Mutations in a nanobody directed at a DUF2292 protein

The target was a DUF2292 domain-containing protein from Alphaproteobacteria, and the sequence used may represent one domain of it. The binding site lay on two helical stretches bearing a mix of nonpolar, polar and charged side chains.

Target sequence: MFIVQGKPREPEGIEKATADSREEALETASDFLNRGFPFVTVVGDGRVYTVDEFAMTVINRRKHGRSVAR

Starting nanobody (VHH): EVQLVESGGGLVQPGGSLRLSCTASGMSSIIFVMGWYRQAPGNQRELAATISREGLTLYADSVKGRFTISRDKNTVYLQMNSLKPEDTAVYYCHLGPISRYGKLQDYWGQGTQVTVSS

The two are predicted to dock like this:
Amino acid sequence: MFIVQGKPREPEGIEKATADSREEALETASDFLNRGFPFVTVVGDGRVYTVDEFAMTVINRRKHGRSVAR
Amino acid sequence: EVQLVESGGGLVQPGGSLRLSCTASGMSSIIFVMGWYRQAPGNQRELAATISREGLTLYADSVKGRFTISRDKNTVYLQMNSLKPEDTAVYYCHLGPISRYGKLQDYWGQGTQVTVSS
Repeated sequence: MFIVQGKPREPEGIEKATADSREEALETASDFLNRGFPFVTVVGDGRVYTVDEFAMTVINRRKHGRSVAR
Repeated sequence: EVQLVESGGGLVQPGGSLRLSCTASGMSSIIFVMGWYRQAPGNQRELAATISREGLTLYADSVKGRFTISRDKNTVYLQMNSLKPEDTAVYYCHLGPISRYGKLQDYWGQGTQVTVSS
């Protein structure tokens, strides 16, 4: 369970979405960035990630969880 | 349509150096991570090095201290120093994950051969 937050520069208009997987969370974060939110975070694993940090967790888990070329 | 242009592979003696490059074009989506995977004959493809948009890096233990990854927008470079015969592999540029139309996708280069031999 992850919470993706898009935070506008103004205090109003914070948008939140839930995601059940890291892949879904990253898709949602990409959508928020494409829509122009200046601040996008992913909340999960007991912490808050930047999108870059979170994307690296996806890559790191593939490394340990066997990313298969075939 | 996504295009990847890879260069920099070749034959080099042990202890030598090579610099790989890969440029991505043809997309408007955010590329969170770019990097290099490698595959030796009879082995699975494995991560060598990867870098995020803002410069966070991850290296395989086998290349730490010898390989340096860097990125300039949609171009990624891998400086490979102190090359060993064990580094012989096809090196594949990797982009992703990239979100397109609500789905994460990964894009792969055609591969460039790196051969370290006497």

All structures and binding effects described here were inferred by computation, and none was observed experimentally. Residues are numbered sequentially along each chain, without an antibody numbering scheme.

The starting nanobody used all three of its binding loops, CDR1, CDR2 and CDR3, to reach target residues between Glu23 and Leu33 and between Val51 and Arg62. Each step mutated the baseline, meaning the best design so far, and was compared with it. Mutated residues always belong to the nanobody.

Step 1. Ser99Met, in CDR3, left predicted binding about the same. The serine rested against target Glu27, and the longer methionine also reached target Ser30. Both neighbors are polar and may have offered little reward for a nonpolar side chain. The baseline kept Ser99.

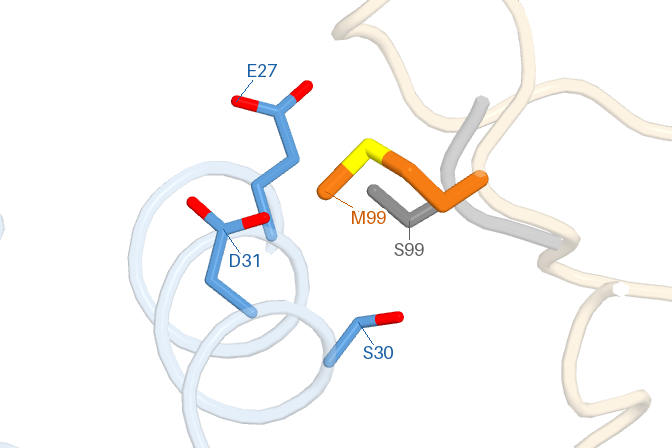
Ser99Met beside target Glu27, Ser30 and Asp31, with the old side chain in gray, the new one in orange and target residues in blue. In every panel, a dashed line is a polar contact in that particular model; a bond that most other predictions lack is treated as absent in the text.

Step 2. Glu54Phe, in CDR2, made little difference to the prediction. The glutamate lay close to target Asp52, another negative charge. Phenylalanine removed that pairing while keeping the contact and the backbone hydrogen bond to Asp52. The repulsion may have been mild, or the ring may have been no better a neighbor for a carboxylate. Glu54 stayed.

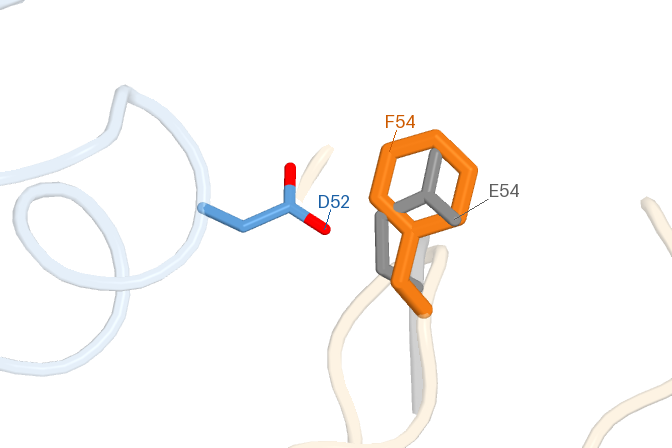
Glu54Phe next to target Asp52.

Step 3. Asp106Tyr, in CDR3, was predicted to strengthen binding. The aspartate had formed a salt bridge with target Arg62, whereas the tyrosine lay against that residue. Elsewhere, nanobody Leu47 gained contact with target Lys63, and nanobody Thr50 drew back from target Met56. An exposed salt bridge can be worth little because both charges are already well solvated, so an aromatic face against the arginine plausibly offered more. This variant became the baseline.

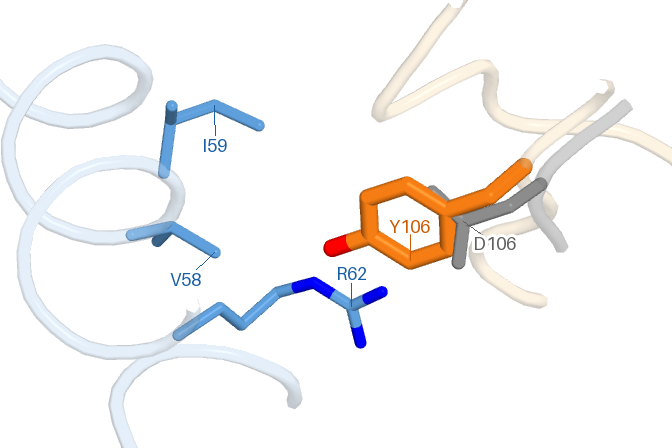
Asp106Tyr with target Val58, Ile59 and Arg62.

Step 4. Leu56Ile, in CDR2, came out level with the baseline in the prediction. Both isomers touched target Asp52, Glu53 and Met56, suggesting that this spot was indifferent to where the side chain branched. Leu56 was retained.

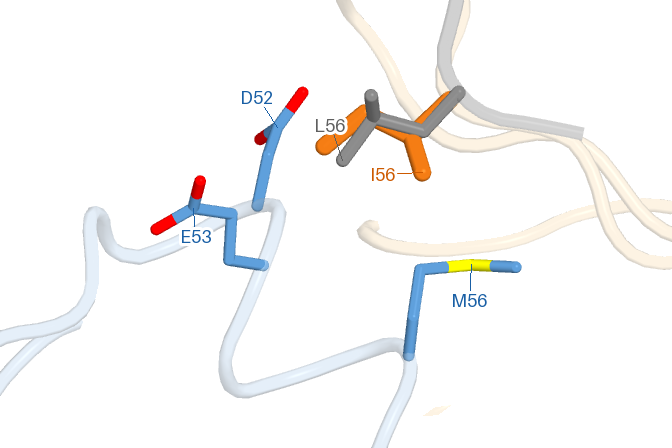
Leu56Ile against target Asp52, Glu53 and Met56.

Step 5. Tyr106Trp was predicted to weaken binding. The larger CDR3 ring kept the contact with target Arg62 and added Val58 and Ile59, but nanobody Pro97 lost its own contact with Ile59. Tryptophan may have competed with a neighbor for the same surface, so that its wider reach brought no net benefit. Tyr106 remained.

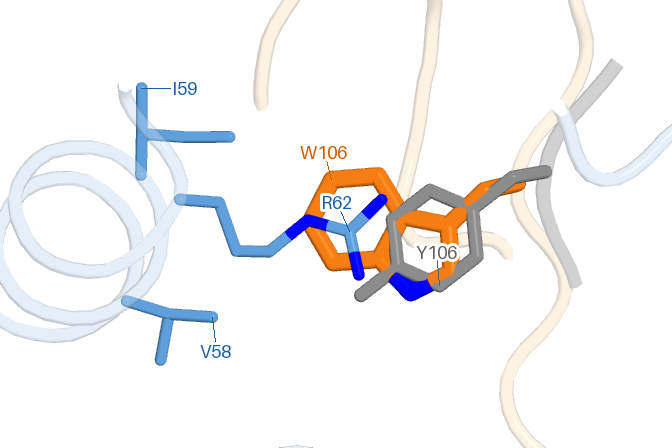
Tyr106Trp with target Val58, Ile59 and Arg62.

Step 6. With Ile30Val, in CDR1, the nanobody was expected to be a weaker binder. Isoleucine sat against target Leu33, while valine, one carbon shorter, only grazed target Asn34. The loss of that hydrophobic pairing was the likely cost, and Ile30 was kept.

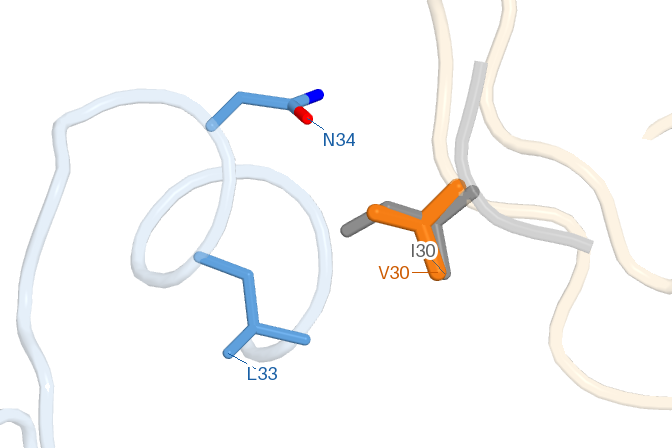
Ile30Val near target Leu33 and Asn34.

Step 7. Ile98Val and Gly102Asn, made together in CDR3, came out ahead in the prediction. Position 98 had no lasting contact with the target before or after. At position 102, glycine had only brushed target Glu27, whereas asparagine lay against target Asp31 and hydrogen-bonded to it. An amide suits an acidic partner, but this paired change could not show which mutation mattered. Both entered the baseline.

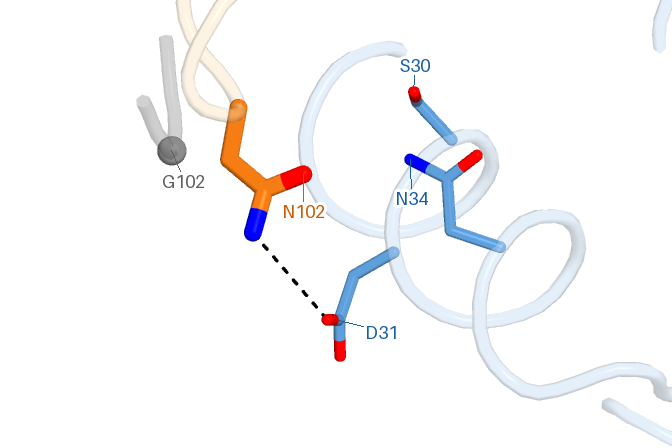
Gly102Asn with target Ser30, Asp31 and Asn34.

Step 8. The Leu104Phe variant was predicted to bind more weakly. Phenylalanine touched the same target residues as the CDR3 leucine, Glu23, Leu26 and Glu27, but lost the backbone hydrogen bond to Glu27. Nanobody His94 gained contact with target Ile59. However, nanobody Leu47 and Ser52 parted from target Lys63 and Met56, respectively, and nanobody Arg53 lost its backbone hydrogen bond to target Asp52. The bulky ring may have disturbed the seating of the wider interface. The baseline kept Leu104.

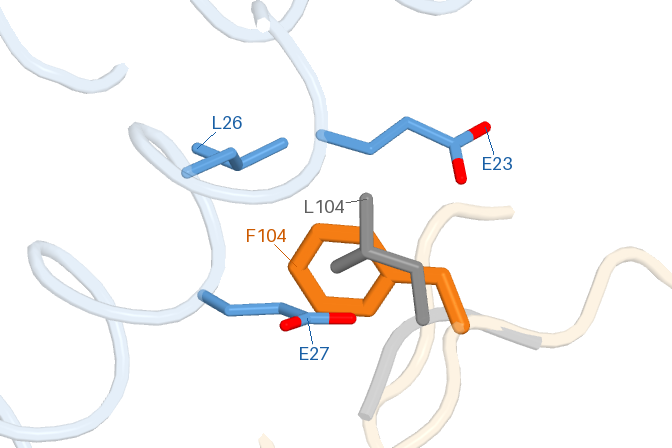
Leu104Phe against target Glu23, Leu26 and Glu27.

Step 9. Asn102Thr had no clear effect on predicted binding. Threonine gave up the contact and hydrogen bond with target Asp31 and only skimmed Glu27. Nanobody His94 again met target Ile59, and nanobody Leu47 left target Lys63. The bond to Asp31 therefore appeared dispensable, which cautioned against crediting it with the gain in step 7. Asn102 stayed.

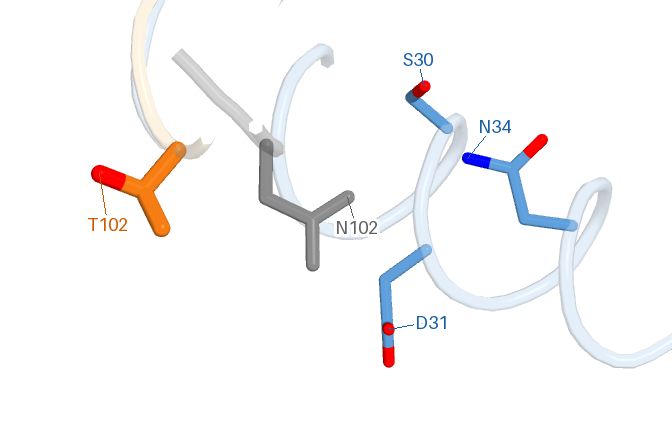
Asn102Thr with target Ser30, Asp31 and Asn34.

Step 10. Gly96Ile, in CDR3, came out far behind in the prediction. Isoleucine made fuller contact with target Ile59, which glycine had scarcely reached. Nanobody Arg45 gained a backbone hydrogen bond to target His64, and nanobody Thr50 and Val98 met target Met56 and Ser30, respectively. In exchange, nanobody Ile30 and Pro97 lost target Leu33 and Leu26, and nanobody Arg53 lost its backbone bond to target Asp52. The loop probably needed the small size or backbone freedom of glycine, which was retained.

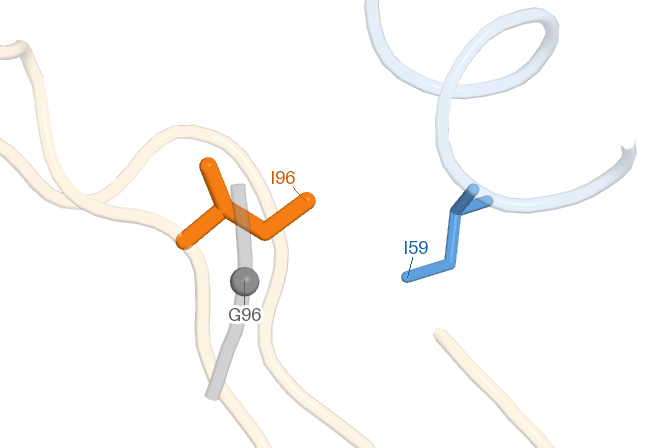
Gly96Ile beside target Ile59.

Step 11. Gly55Phe in CDR2, combined with Gly96Pro in CDR3, was predicted to weaken binding greatly. Position 55 made no persistent target contact as either residue. Proline pressed against target Ile59, but the nanobody shifted on the target. Its Pro97 lost target Leu26 and Val58, and its Ser99 lost a hydrogen bond to target Ser30. This agreed with a need for glycine at position 96, although Phe55 could also have contributed by distorting CDR2. Neither mutation was kept.

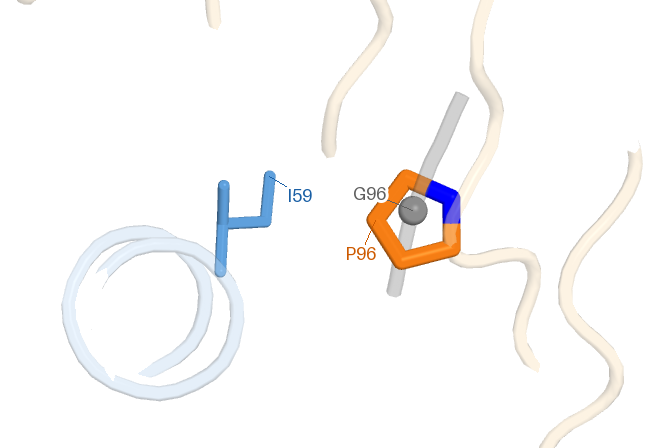
Gly96Pro beside target Ile59.

Step 12. Leu104Gly with Tyr107Gln, both in CDR3, gave what was expected to be a much weaker binder. The variant could not be placed reliably on the target, so its contacts were unknown. Glycine removed the side chain that had covered target Glu23, Leu26 and Glu27, a plausible cause. Tyr107 had not consistently touched the target but might have supported the loop. The baseline was unchanged.

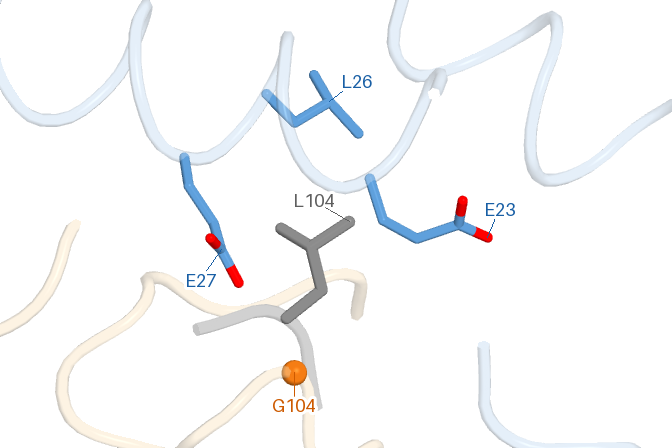
Leu104Gly with target Glu23, Leu26 and Glu27.

Step 13. Thr50Lys and Leu56Val, both in CDR2, together left predicted binding roughly unchanged. Lysine lay along target Met56 and hydrogen-bonded to its backbone, where threonine had made only marginal contact. Valine kept Met56 but no longer reached target Asp52 or Glu53. The nanobody also moved: its Tyr106 exchanged target Arg62 for Asn60, its Tyr107 met target Arg66 and Val68, and its Leu47 left target Lys63. Gains and losses may have cancelled, and neither mutation was carried forward.

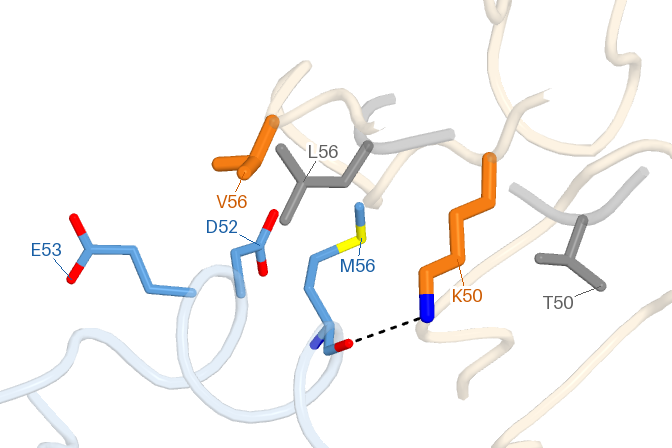
Thr50Lys and Leu56Val with target Asp52, Glu53 and Met56.

Step 14. The variant carrying Phe32Val in CDR1 and Ser52Trp in CDR2 was predicted to bind far more weakly. No dependable binding arrangement emerged. In the starting complex, Phe32 had spanned target Leu26, Ser30, Leu33, Val51 and Ala55, while Ser52 had hydrogen-bonded to target Asp52 and touched Met56. Valine may have left a largely hydrophobic patch uncovered, and tryptophan may have crowded a tight polar spot. The two effects could not be separated, and both mutations were dropped.

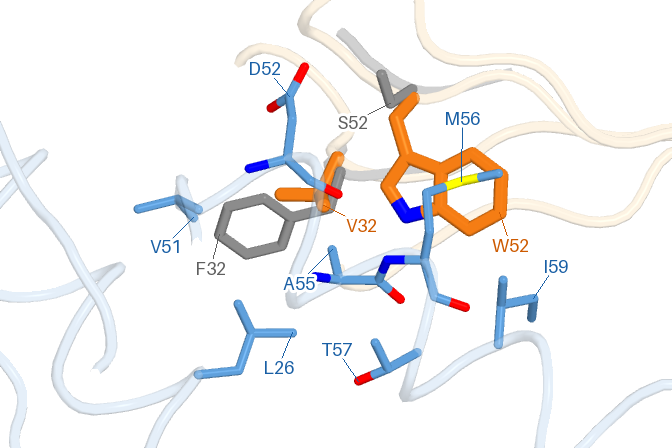
Phe32Val and Ser52Trp, with the variant laid onto the baseline's pose, among target Leu26, Val51, Asp52, Ala55, Met56, Thr57 and Ile59.

Step 15. Val33Ala, in CDR1, produced no appreciable change in the prediction. Valine contacted target Ala55, Met56 and Ile59, whereas alanine kept only a faint touch on Ile59. The contacts did not explain why this loss was tolerated. Val33 remained.

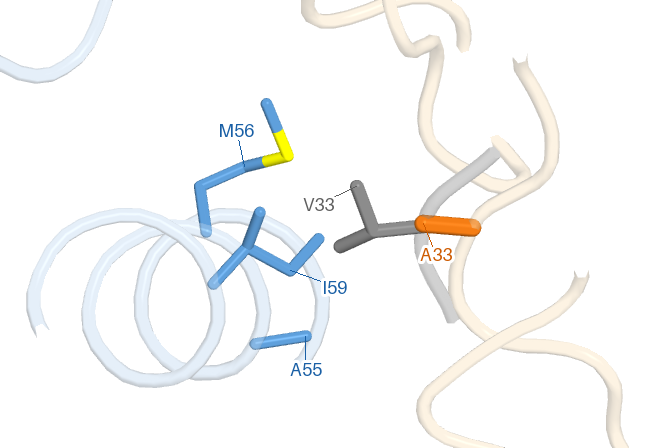
Val33Ala facing target Ala55, Met56 and Ile59.

Step 16. With Pro97Leu and Leu104Ile, both in CDR3, the nanobody was predicted to bind more tightly. Proline had rested on target Leu26 and Val58, while its replacement only grazed Ile59. Ile104 preserved the contacts with target Glu23, Leu26 and Glu27, including the backbone hydrogen bond. The nanobody settled differently, with its Ile31 gaining target Ser30, Leu33 and Val51 as its Phe32 lost Leu26, Ser30 and Leu33. The benefit may have come from this repacking, but neither mutation could be credited alone. Both were kept.

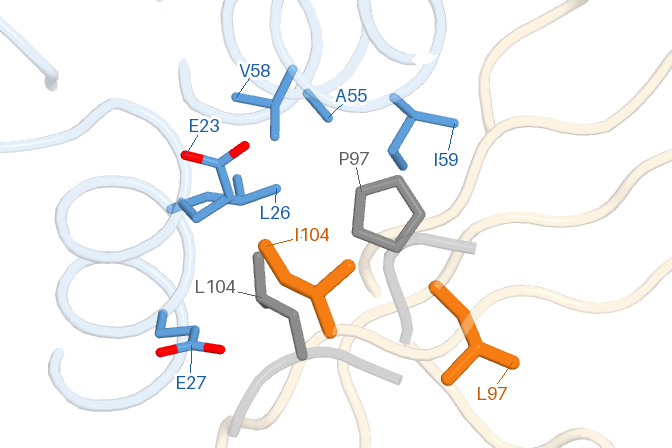
Pro97Leu and Leu104Ile with target Glu23, Leu26, Glu27, Ala55, Val58 and Ile59.

The step 16 variant was the best design overall. It carried Pro97Leu, Ile98Val, Gly102Asn, Leu104Ile and Asp106Tyr, all in CDR3, and came out far ahead of the starting nanobody in the prediction, with a confidently modelled interface.

Final nanobody: EVQLVESGGGLVQPGGSLRLSCTASGMSSIIFVMGWYRQAPGNQRELAATISREGLTLYADSVKGRFTISRDKNTVYLQMNSLKPEDTAVYYCHLGLVSRYNKIQYYWGQGTQVTVSS

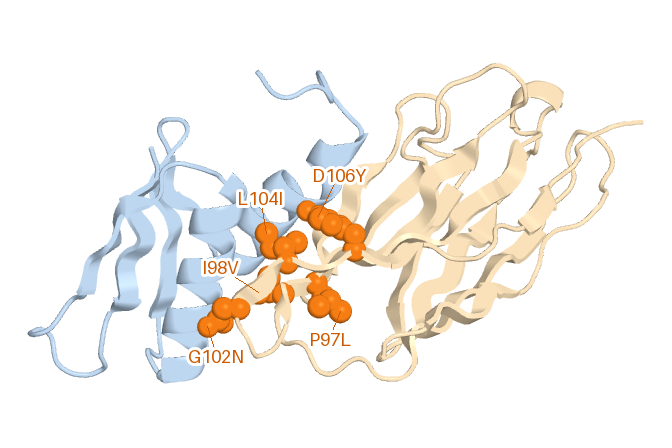
The whole final complex, with the target in pale blue, the nanobody in pale orange and the side chains that differ from the start as orange spheres.

For this target, the predictions favored nonpolar cover of the helical surface, supported by hydrogen bonds. The best-supported nanobody choices were isoleucine at position 30 against target Leu33, leucine or isoleucine at 104 against target Glu23, Leu26 and Glu27, glycine at 96, and tyrosine at 106, which finally lay on target Ile59. In the final model, nanobody Ile31 covered target Ser30, Leu33 and Val51, and nanobody Val98 met target Leu26 and Ser30. Nanobody Ser52 and the backbone of Glu54 hydrogen-bonded to target Asp52, nanobody Thr50 to target Asn60, and nanobody Asn102 to target Ser30, Asp31 and Asn34. Positions 33, 54, 56, 99 and 102 tolerated the substitutions tried.

The predictions argued against shortening Ile30, replacing Gly96, or placing phenylalanine at 104 or tryptophan at 106. They also disfavored the pairs Leu104Gly with Tyr107Gln and Phe32Val with Ser52Trp. Overall, they favored side chains sized to fit without displacing their neighbors over those that simply touched more of the target.